# Side-chain replacements in a minibinder against a HAD-IA family hydrolase

The target was a HAD-IA family hydrolase from Eubacteriaceae.

Target sequence: MSEIKGVVFDMDGVIIDSEPTHFECNIRTLMDFNVISTYSDFEKYVGVADHVMWASIISENNLDTTVEKIIEKQDQHREILFKKESIKAVDGTINLIKLLSEKKYKIGLASSSPRNFINMILKELEISKYFDAVVSGNEVVRSKPEPDIYIKAASQIGVEPRLCVAIEDAKNGVHAAKSAGMFTIGFKNVNSGNQDLSSAHKIIYHMNEVMEILFP

Starting binder: MTKKEKTLEKLEELLKDIKKLLEKFIKKGAKTIEMEEMYEQAKEKYYEVLKIKYIGDHSDEELEELYEQAKDIKKALKKLLKKVKKYEDDN

The two are predicted to dock like this:
């Protein structure tokens, strides 16, 4: 770990404790199309870009609609739900980001969320200035679990993937980061559903464990 | 099995029942404005129970309250479906 130069964060479930709100958004969105769903129905899509998830769900449920129409409804629900609820940071993540910046690590963000949503979160938490690069899922060809977003994040922070650590809360994100060649930390967030993080190089239960991994 | 685990298991089963009742109503469709309003209220309460159950760790008392709320939702949906059947029988 002494040669690690970059750290790439996932946003949802790692920086903000937002996966339940996204699940609720998706449940309400499917209801508009007369499909009743549950939180567990969306666990497999954690970390997947919206257009990929909706394409899959349309196919699996034979829905008479388009990805564009579903995303339009999803955006309406997202606006309401995230205005209604306070944005809550994951305990320890902001302190970790500040400490990594002090220690001169290059810091990236690799999030499947749209860029406008990412920018709103980073502004609200007052952490935009710590990120050397931000990559949205809408800006890469293939969604997590494909490595595209992590490869792009590494390139934009100017650090080879093998010299990066990724922090993820989801099975798809762990696979994406590992496929990119990064050392991958799986963060066990109870609110991200029952995520299989066993493929991660290390599993942590609090963000304060990250510095111990970087500086053993 | 702990008391908390037993309550959670009962709540899960009740939520599955509620889902089936919601799906049954969707297939039949609202016949009146009152039916649509009853459906929307039950739907909103169902979402609130799902959200609260899913987020965080709960005391025994909190789970019992969620369980009671879910029972009320199921009762309301059964009443709604009876109204649909009566409307169908009368028309």
């Amino acid at each position: 770990m002494s040669e690690i130069k970059g750290v790439v964060f996932d946003m949802d479930g790692v920086i903000i404790d937002s996966e339940p709100t996204h699940f609720e958004c998706n449940i309400r969105t499917l209801m508009d199309f007369n499909v009743i769903s549950t939180y567990s129905d969306f666990e497999k899509y954690v970390g997947v870009a919206d257009h990929v998830m909706w394409a899959s769900i349309i196919s699996e449920n034979n829905l008479d609609t388009t990805v564009e129409k579903i995303i339009e409804k999803q955006d309406q629900h997202r606006e309401i739900l995230f205005k209604k609820e306070s944005i809550k940071a994951v305990d320890g993540t902001i302190n970790l980001i500040k400490l990594l910046s002090e220690k001169k690590y290059k810091i990236g963000l690799a999030s499947s969320s749209p860029r406008n949503f990412i920018n709103m979160i980073l502004k609200e938490l007052e952490i935009s200035k710590y990120f050397d690069a931000v990559v949205s899922g809408n800006e890469v060809v293939r969604s997590k679990p494909e490595p595209d977003i992590y490869i792009k994040a590494a390139s934009q922070i100017g650090v080879e993937p093998r010299l990066c650590v990724a922090i993820e809360d989801a099975k798809n994100g762990v696979h994406a980061a590992k496929s990119a060649g990064m050392f991958t930390i799986g963060f066990k967030n109870v609110n991200s559903g029952n995520q299989d993080l066993s493929s991660a190089h290390k599993i942590i239960y609090h963000m304060n464990e990250v510095m111990e991994i970087l500086f053993p | 099995m702990t008391k908390k685990e037993k309550t959670l298991e009962k709540l899960e089963e009740l939520l599955k029942d509620i889902k089936k009742l919601l799906e049954k109503f969707i297939k039949k469709g609202a016949k009146t404005i009152e039916m649509e309003e009853m459906y929307e209220q039950a739907k909103e309460k169902y979402y609130e129970v799902l959200k609260i159950k899913y987020i965080g760790d709960h005391s025994d008392e909190e789970l019992e309250e969620l369980y009671e709320q879910a029972k009320d939702i199921k009762k309301a949906l059964k009443k709604l479906l009876k109204k649909v059947k009566k409307y169908e029988d009368d028309n």

All structures and outcomes here were predicted by computation, and none was measured in an assay.

## Isoleucine 26 to tyrosine

Changing isoleucine 26 to tyrosine gave a poorer predicted binder than the starting design, which remained the reference. Ile26, on the first helix, had rested against target Asn34 and Ile36. The variant could not be placed reliably, so crowding by the ring was only a possible explanation.

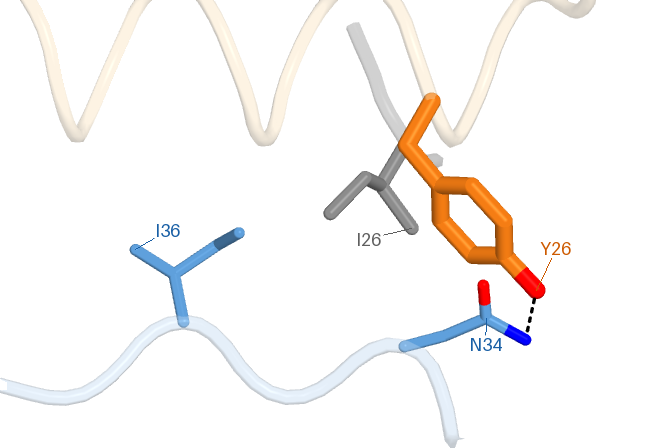
Isoleucine 26 to tyrosine beside target Asn34 and Ile36, with the old side chain gray, the new one orange and target residues blue. The close-ups each come from a single predicted structure, whose polar contacts are dashed; only those that persist from model to model count as bonds in the text.

## Lysine 19 to tryptophan and glutamate 44 to tryptophan

With lysine 19 and glutamate 44 both changed to tryptophan, predicted affinity fell. Lys19 had lain against target Ile36 and Thr38, while Glu44 had formed a salt bridge with target Arg28. Losing that charge pair may have mattered, but no dependable complex emerged, and neither replacement was tested alone.

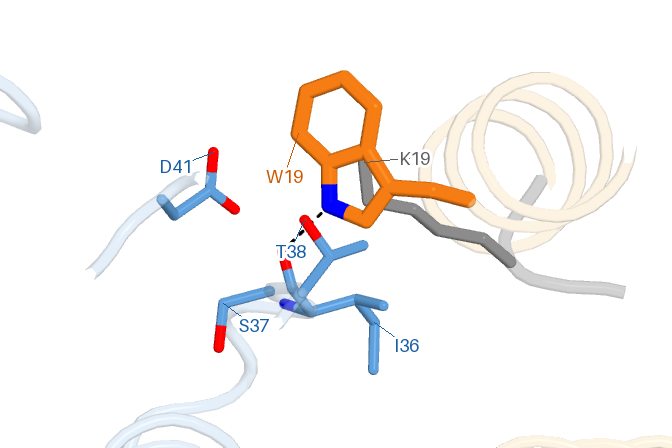
Lysine 19 to tryptophan near target Ile36 and Thr38.

## Glutamate 23 to leucine and isoleucine 26 to leucine

Introducing leucine for both glutamate 23 and isoleucine 26 was predicted to lower binding. Both original residues had touched target Ile36. Leucine might seem suited to such a nonpolar neighbour, but the variant's placement was too uncertain to explain the loss.

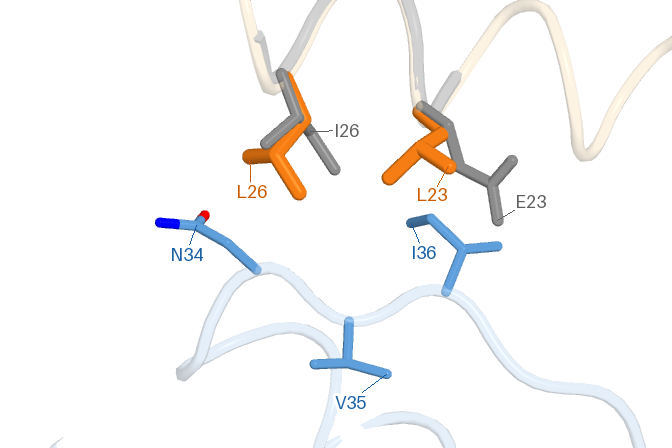
Glutamate 23 and isoleucine 26 to leucine, overlaid on the reference pose near target Asn34 and Ile36.

## Isoleucine 55 to glutamate

The isoleucine 55 to glutamate variant was predicted to bind better and became the reference. Ile55, in a binder loop, had packed against target Pro20, whereas glutamate only grazed Pro20 and Asn191. These contacts did not explain the gain, although a charged group may suit a partly exposed loop.

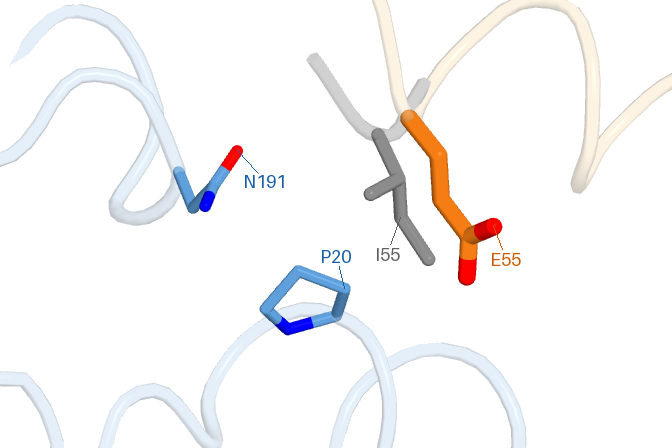
Isoleucine 55 to glutamate beside target Pro20 and Asn191.

## Lysine 51 to isoleucine

With lysine 51 changed to isoleucine, modelled binding was far worse. From the second helix, Lys51 had made salt bridges to target Glu24 and Glu85. A short hydrocarbon cannot pair with either carboxylate, which probably explained the loss, though the variant had no trustworthy pose.

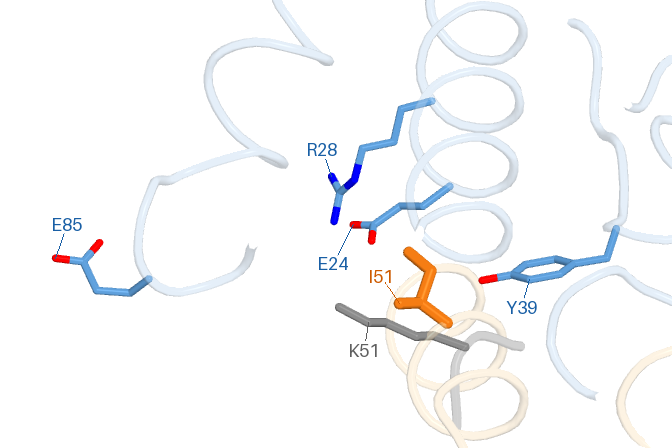
Lysine 51 to isoleucine near target Glu24 and Glu85.

## Lysine 19 to threonine and leucine 50 to glutamate

Changing lysine 19 to threonine and leucine 50 to glutamate appeared to impair predicted binding severely. Lys19 had touched target Ile36, and Leu50 target Tyr39. A carboxylate beside that ring could be costly to desolvate, but the binding geometry was unresolved and either replacement could have contributed.

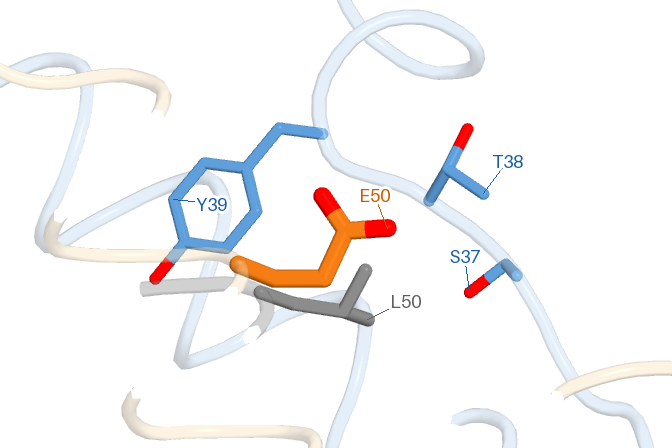
Leucine 50 to glutamate near target Ser37, Thr38 and Tyr39.

## Isoleucine 26 to methionine

Isoleucine 26 to methionine made a poorer predicted binder than the reference. Methionine still met target Asn34 and Ile36. Elsewhere, binder Lys51 shifted its packing from target Glu24 to Tyr39, and the binder's Gly56 backbone gained a hydrogen bond to target Asn191. Nothing there clearly explained the decline, though the more rigid isoleucine may have fitted better.

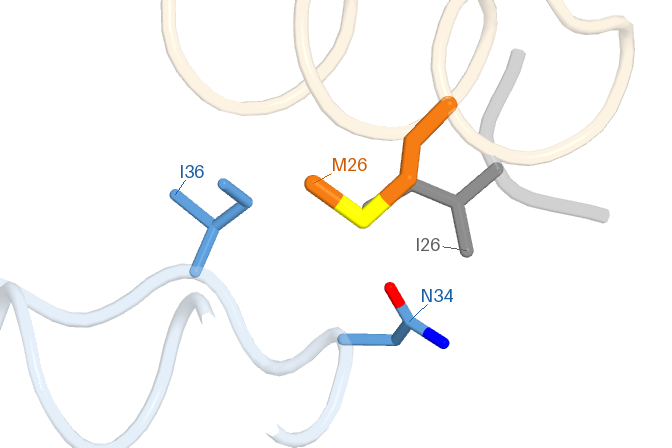
Isoleucine 26 to methionine beside target Asn34 and Ile36.

## Lysine 51 to tryptophan

With lysine 51 changed to tryptophan, computed affinity fell sharply, and the binder found no convincing placement. Like isoleucine, the neutral indole could not replace the salt bridges to target Glu24 and Glu85, suggesting that bulk was no substitute for charge.

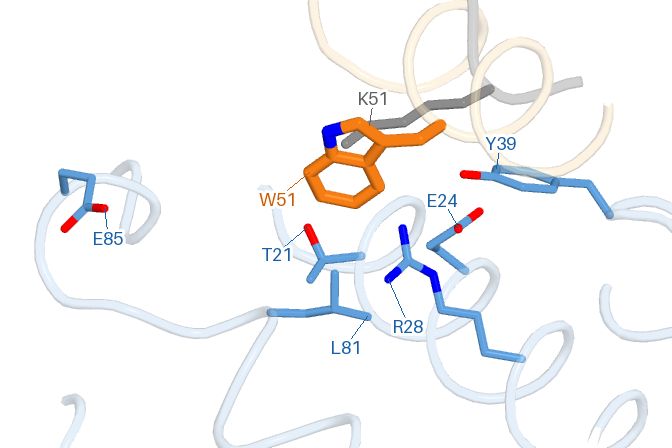
Lysine 51 to tryptophan among target Glu24, Tyr39 and Glu85.

## Lysine 51 to arginine

Introducing arginine for lysine 51 was predicted to raise binding greatly, and this variant became the reference. Arg51 kept the salt bridges to target Glu24 and Glu85, added a hydrogen bond to Thr21, and lay against Pro20 and Tyr39. Its broad guanidinium group probably helped by preserving the charge while reaching more partners.

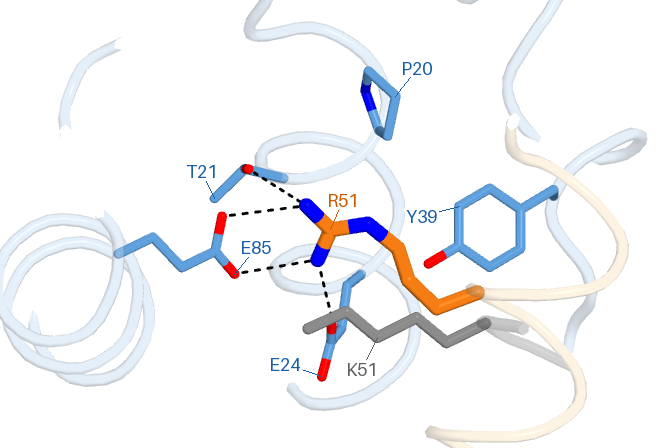
Lysine 51 to arginine among target Pro20, Thr21, Glu24, Tyr39 and Glu85.

## Lysine 43 to glycine

The lysine 43 to glycine variant was predicted to bind worse and was dropped. Lys43 had leaned on target Met31, which glycine scarcely reached, although the binder's own Tyr39 gained contact with it. Glycine may have cost both packing and stability in the second helix.

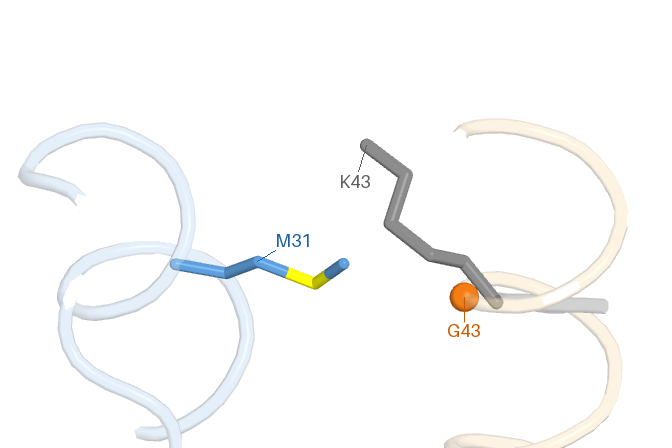
Lysine 43 to glycine beside target Met31.

## Lysine 19 to glutamate and tyrosine 39 to tryptophan

With binder lysine 19 changed to glutamate and tyrosine 39 to tryptophan, predicted binding was better, and both were carried into the reference. Glu19 still touched target Ile36, and Trp39, like the tyrosine, only brushed target Met31. Binder Tyr46 lost contact with Ile36. The contacts offered no clear explanation, and neither replacement could be credited alone.

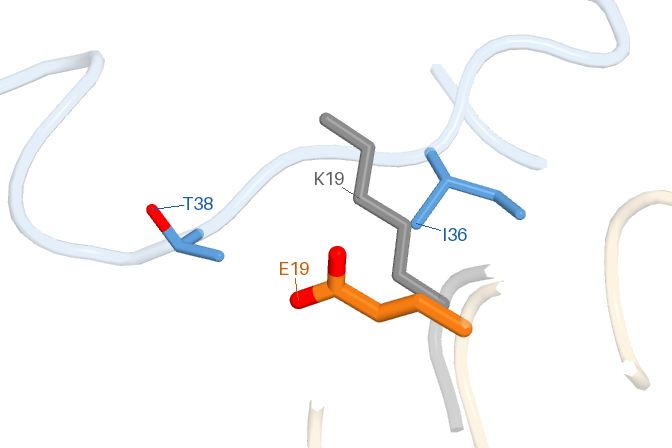
Lysine 19 to glutamate near target Ile36 and Thr38.

## Tyrosine 54 to leucine

Tyrosine 54 to leucine appeared to impair modelled binding greatly. Leucine preserved packing with target Pro20, Phe23 and Tyr39 but lost the hydrogen bonds to the backbone of Asn191 and Gly193. Binder Arg51 also lost contact with target Tyr39. The tyrosine probably mattered because it joined a nonpolar patch to a polar loop.

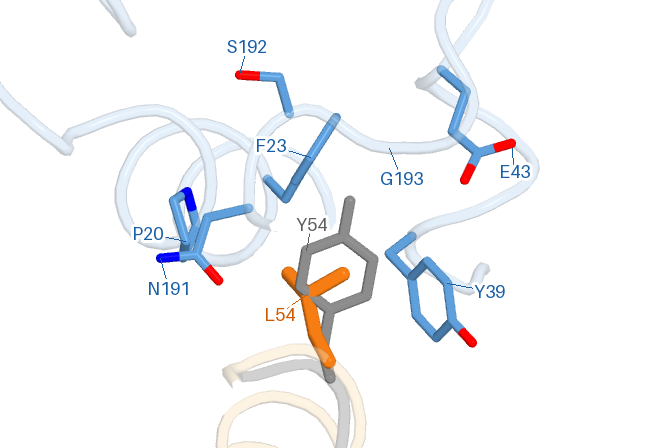
Tyrosine 54 to leucine among target Pro20, Phe23, Tyr39, Asn191 and Gly193.

## Leucine 50 to glutamine

Leucine 50 to glutamine gave a binder predicted to be on par with the reference, which was retained. Glutamine kept the contact with target Tyr39 and exchanged packing against Ile27 for a hydrogen bond to the Ser37 backbone. Binder Tyr46 also parted from target Met31. The new bond may have offset the lost packing.

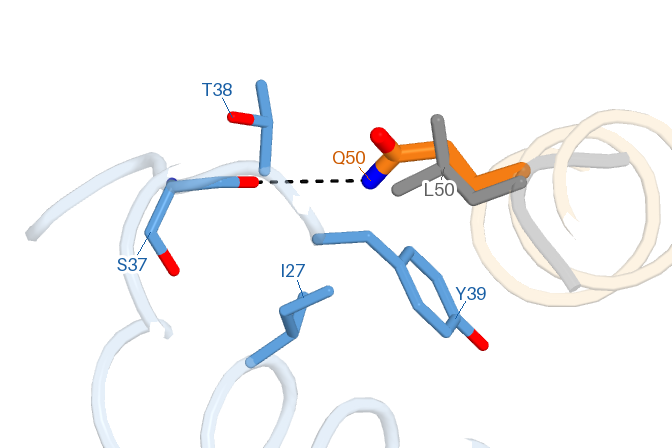
Leucine 50 to glutamine near target Ile27, Ser37 and Tyr39.

## Isoleucine 73 to valine

With isoleucine 73 changed to valine, predicted affinity stayed about where it was, and the reference stood. Neither side chain, on the third helix, made steady contact with the target. Binder Arg51 lost contacts with target Pro20, Thr21 and Tyr39 and approached Arg28 without evident cost, a reason not to overinterpret those individual contacts.

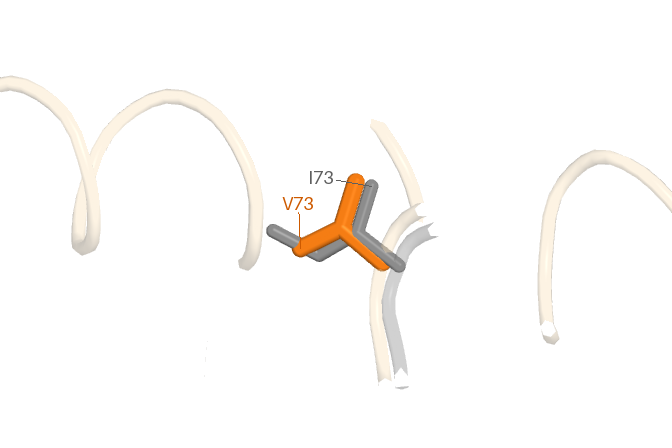
Isoleucine 73 to valine, with no target residue close enough to draw.

## Tyrosine 47 to histidine and glutamate 55 to lysine

Introducing histidine for tyrosine 47 and lysine for glutamate 55 was predicted to lower binding. Tyr47 had spanned target Ile27, Arg28 and Met31, whereas histidine reached only Arg28. Lys55 lost the glutamate's contact with target Pro20, and binder Arg51 rearranged as in the preceding variant. Reduced packing was a plausible cause, but the two replacements were not separated.

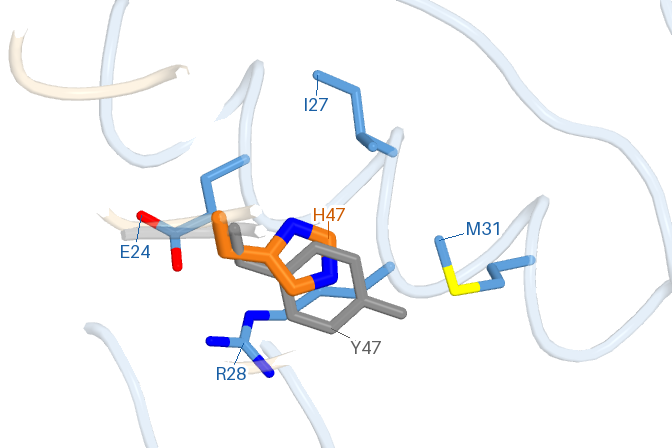
Tyrosine 47 to histidine near target Ile27, Arg28 and Met31.

## Leucine 22 to valine

The leucine 22 to valine variant brought no clear gain or loss in predicted binding and was not kept. Valine maintained contact with target Ile36 and added Met31. Binder Trp39 also gained Met31, while Lys43 and Tyr46 lost it and Leu50 left target Ile27. The packing seemed to have been redistributed at little cost.

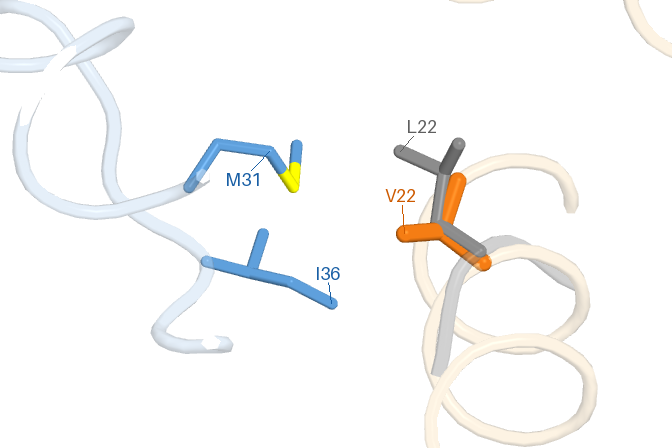
Leucine 22 to valine beside target Met31 and Ile36.

## Tyrosine 47 to glutamine and arginine 51 to histidine

With tyrosine 47 changed to glutamine and arginine 51 to histidine, computed binding was far worse. The binder shifted, Gln47 lacked the tyrosine's contact with target Ile27, and His51 offered target Glu24 a hydrogen bond in place of a salt bridge. Binder Glu44 lost its bridge to target Arg28, and Leu50 left target Ile27 and Tyr39. A mostly neutral histidine fitted the earlier losses at position 51, though Gln47 may have contributed.

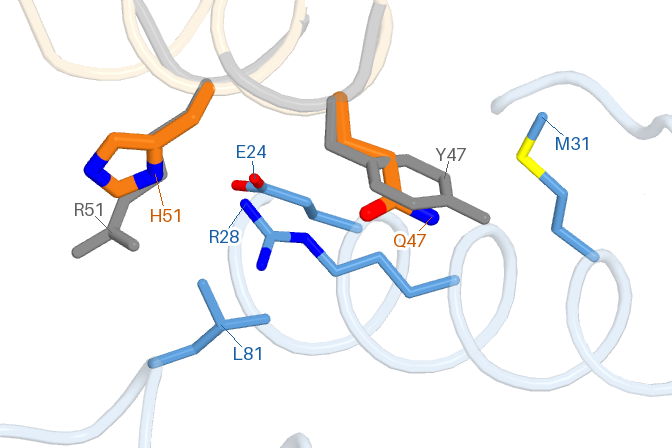
Tyrosine 47 to glutamine and arginine 51 to histidine near target Glu24, Arg28 and Met31, with the reference overlaid on the new pose.

## The final design and what the target favored

The best design carried Glu19, Trp39, Arg51 and Glu55. It had a confidently modelled interface and was predicted to bind far better than the start.

Final binder: MTKKEKTLEKLEELLKDIEKLLEKFIKKGAKTIEMEEMWEQAKEKYYEVLRIKYEGDHSDEELEELYEQAKDIKKALKKLLKKVKKYEDDN

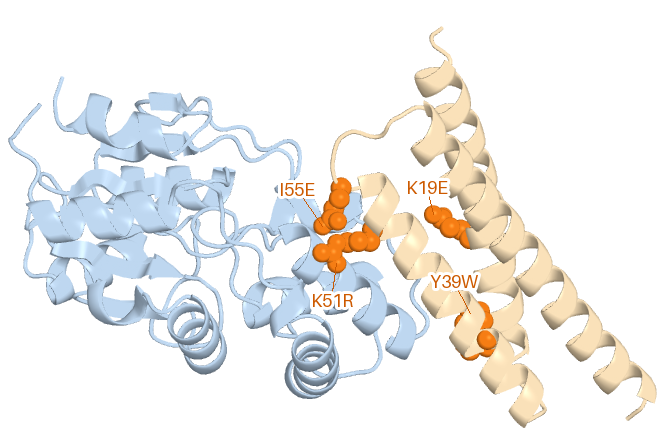
The final complex, with the target pale blue, the binder pale orange and side chains that differ from the start as orange spheres.

The predictions most strongly favored a long, positive side chain at binder position 51, preferably arginine, facing target Glu24, and a tyrosine at 54 linking target Pro20, Phe23 and Tyr39 to the Asn191 and Gly193 backbone. Along the same binder helix, Lys43, Tyr46 and Tyr47 covered target Met31, and Glu44 paired with target Arg28. Against target Asn34 and Ile36, isoleucine was preferred at binder position 26.

Glutamate was favored over isoleucine at 55, and Glu19 and Trp39 were favored as a pair. Valine at 22 or 73 and glutamine at 50 were tolerated. The predictions argued against neutral residues at 51, leucine at 54, glycine at 43, and tyrosine or methionine at 26, while smaller polar residues at 47 and glutamate at 50 fared poorly but were tested only alongside other replacements.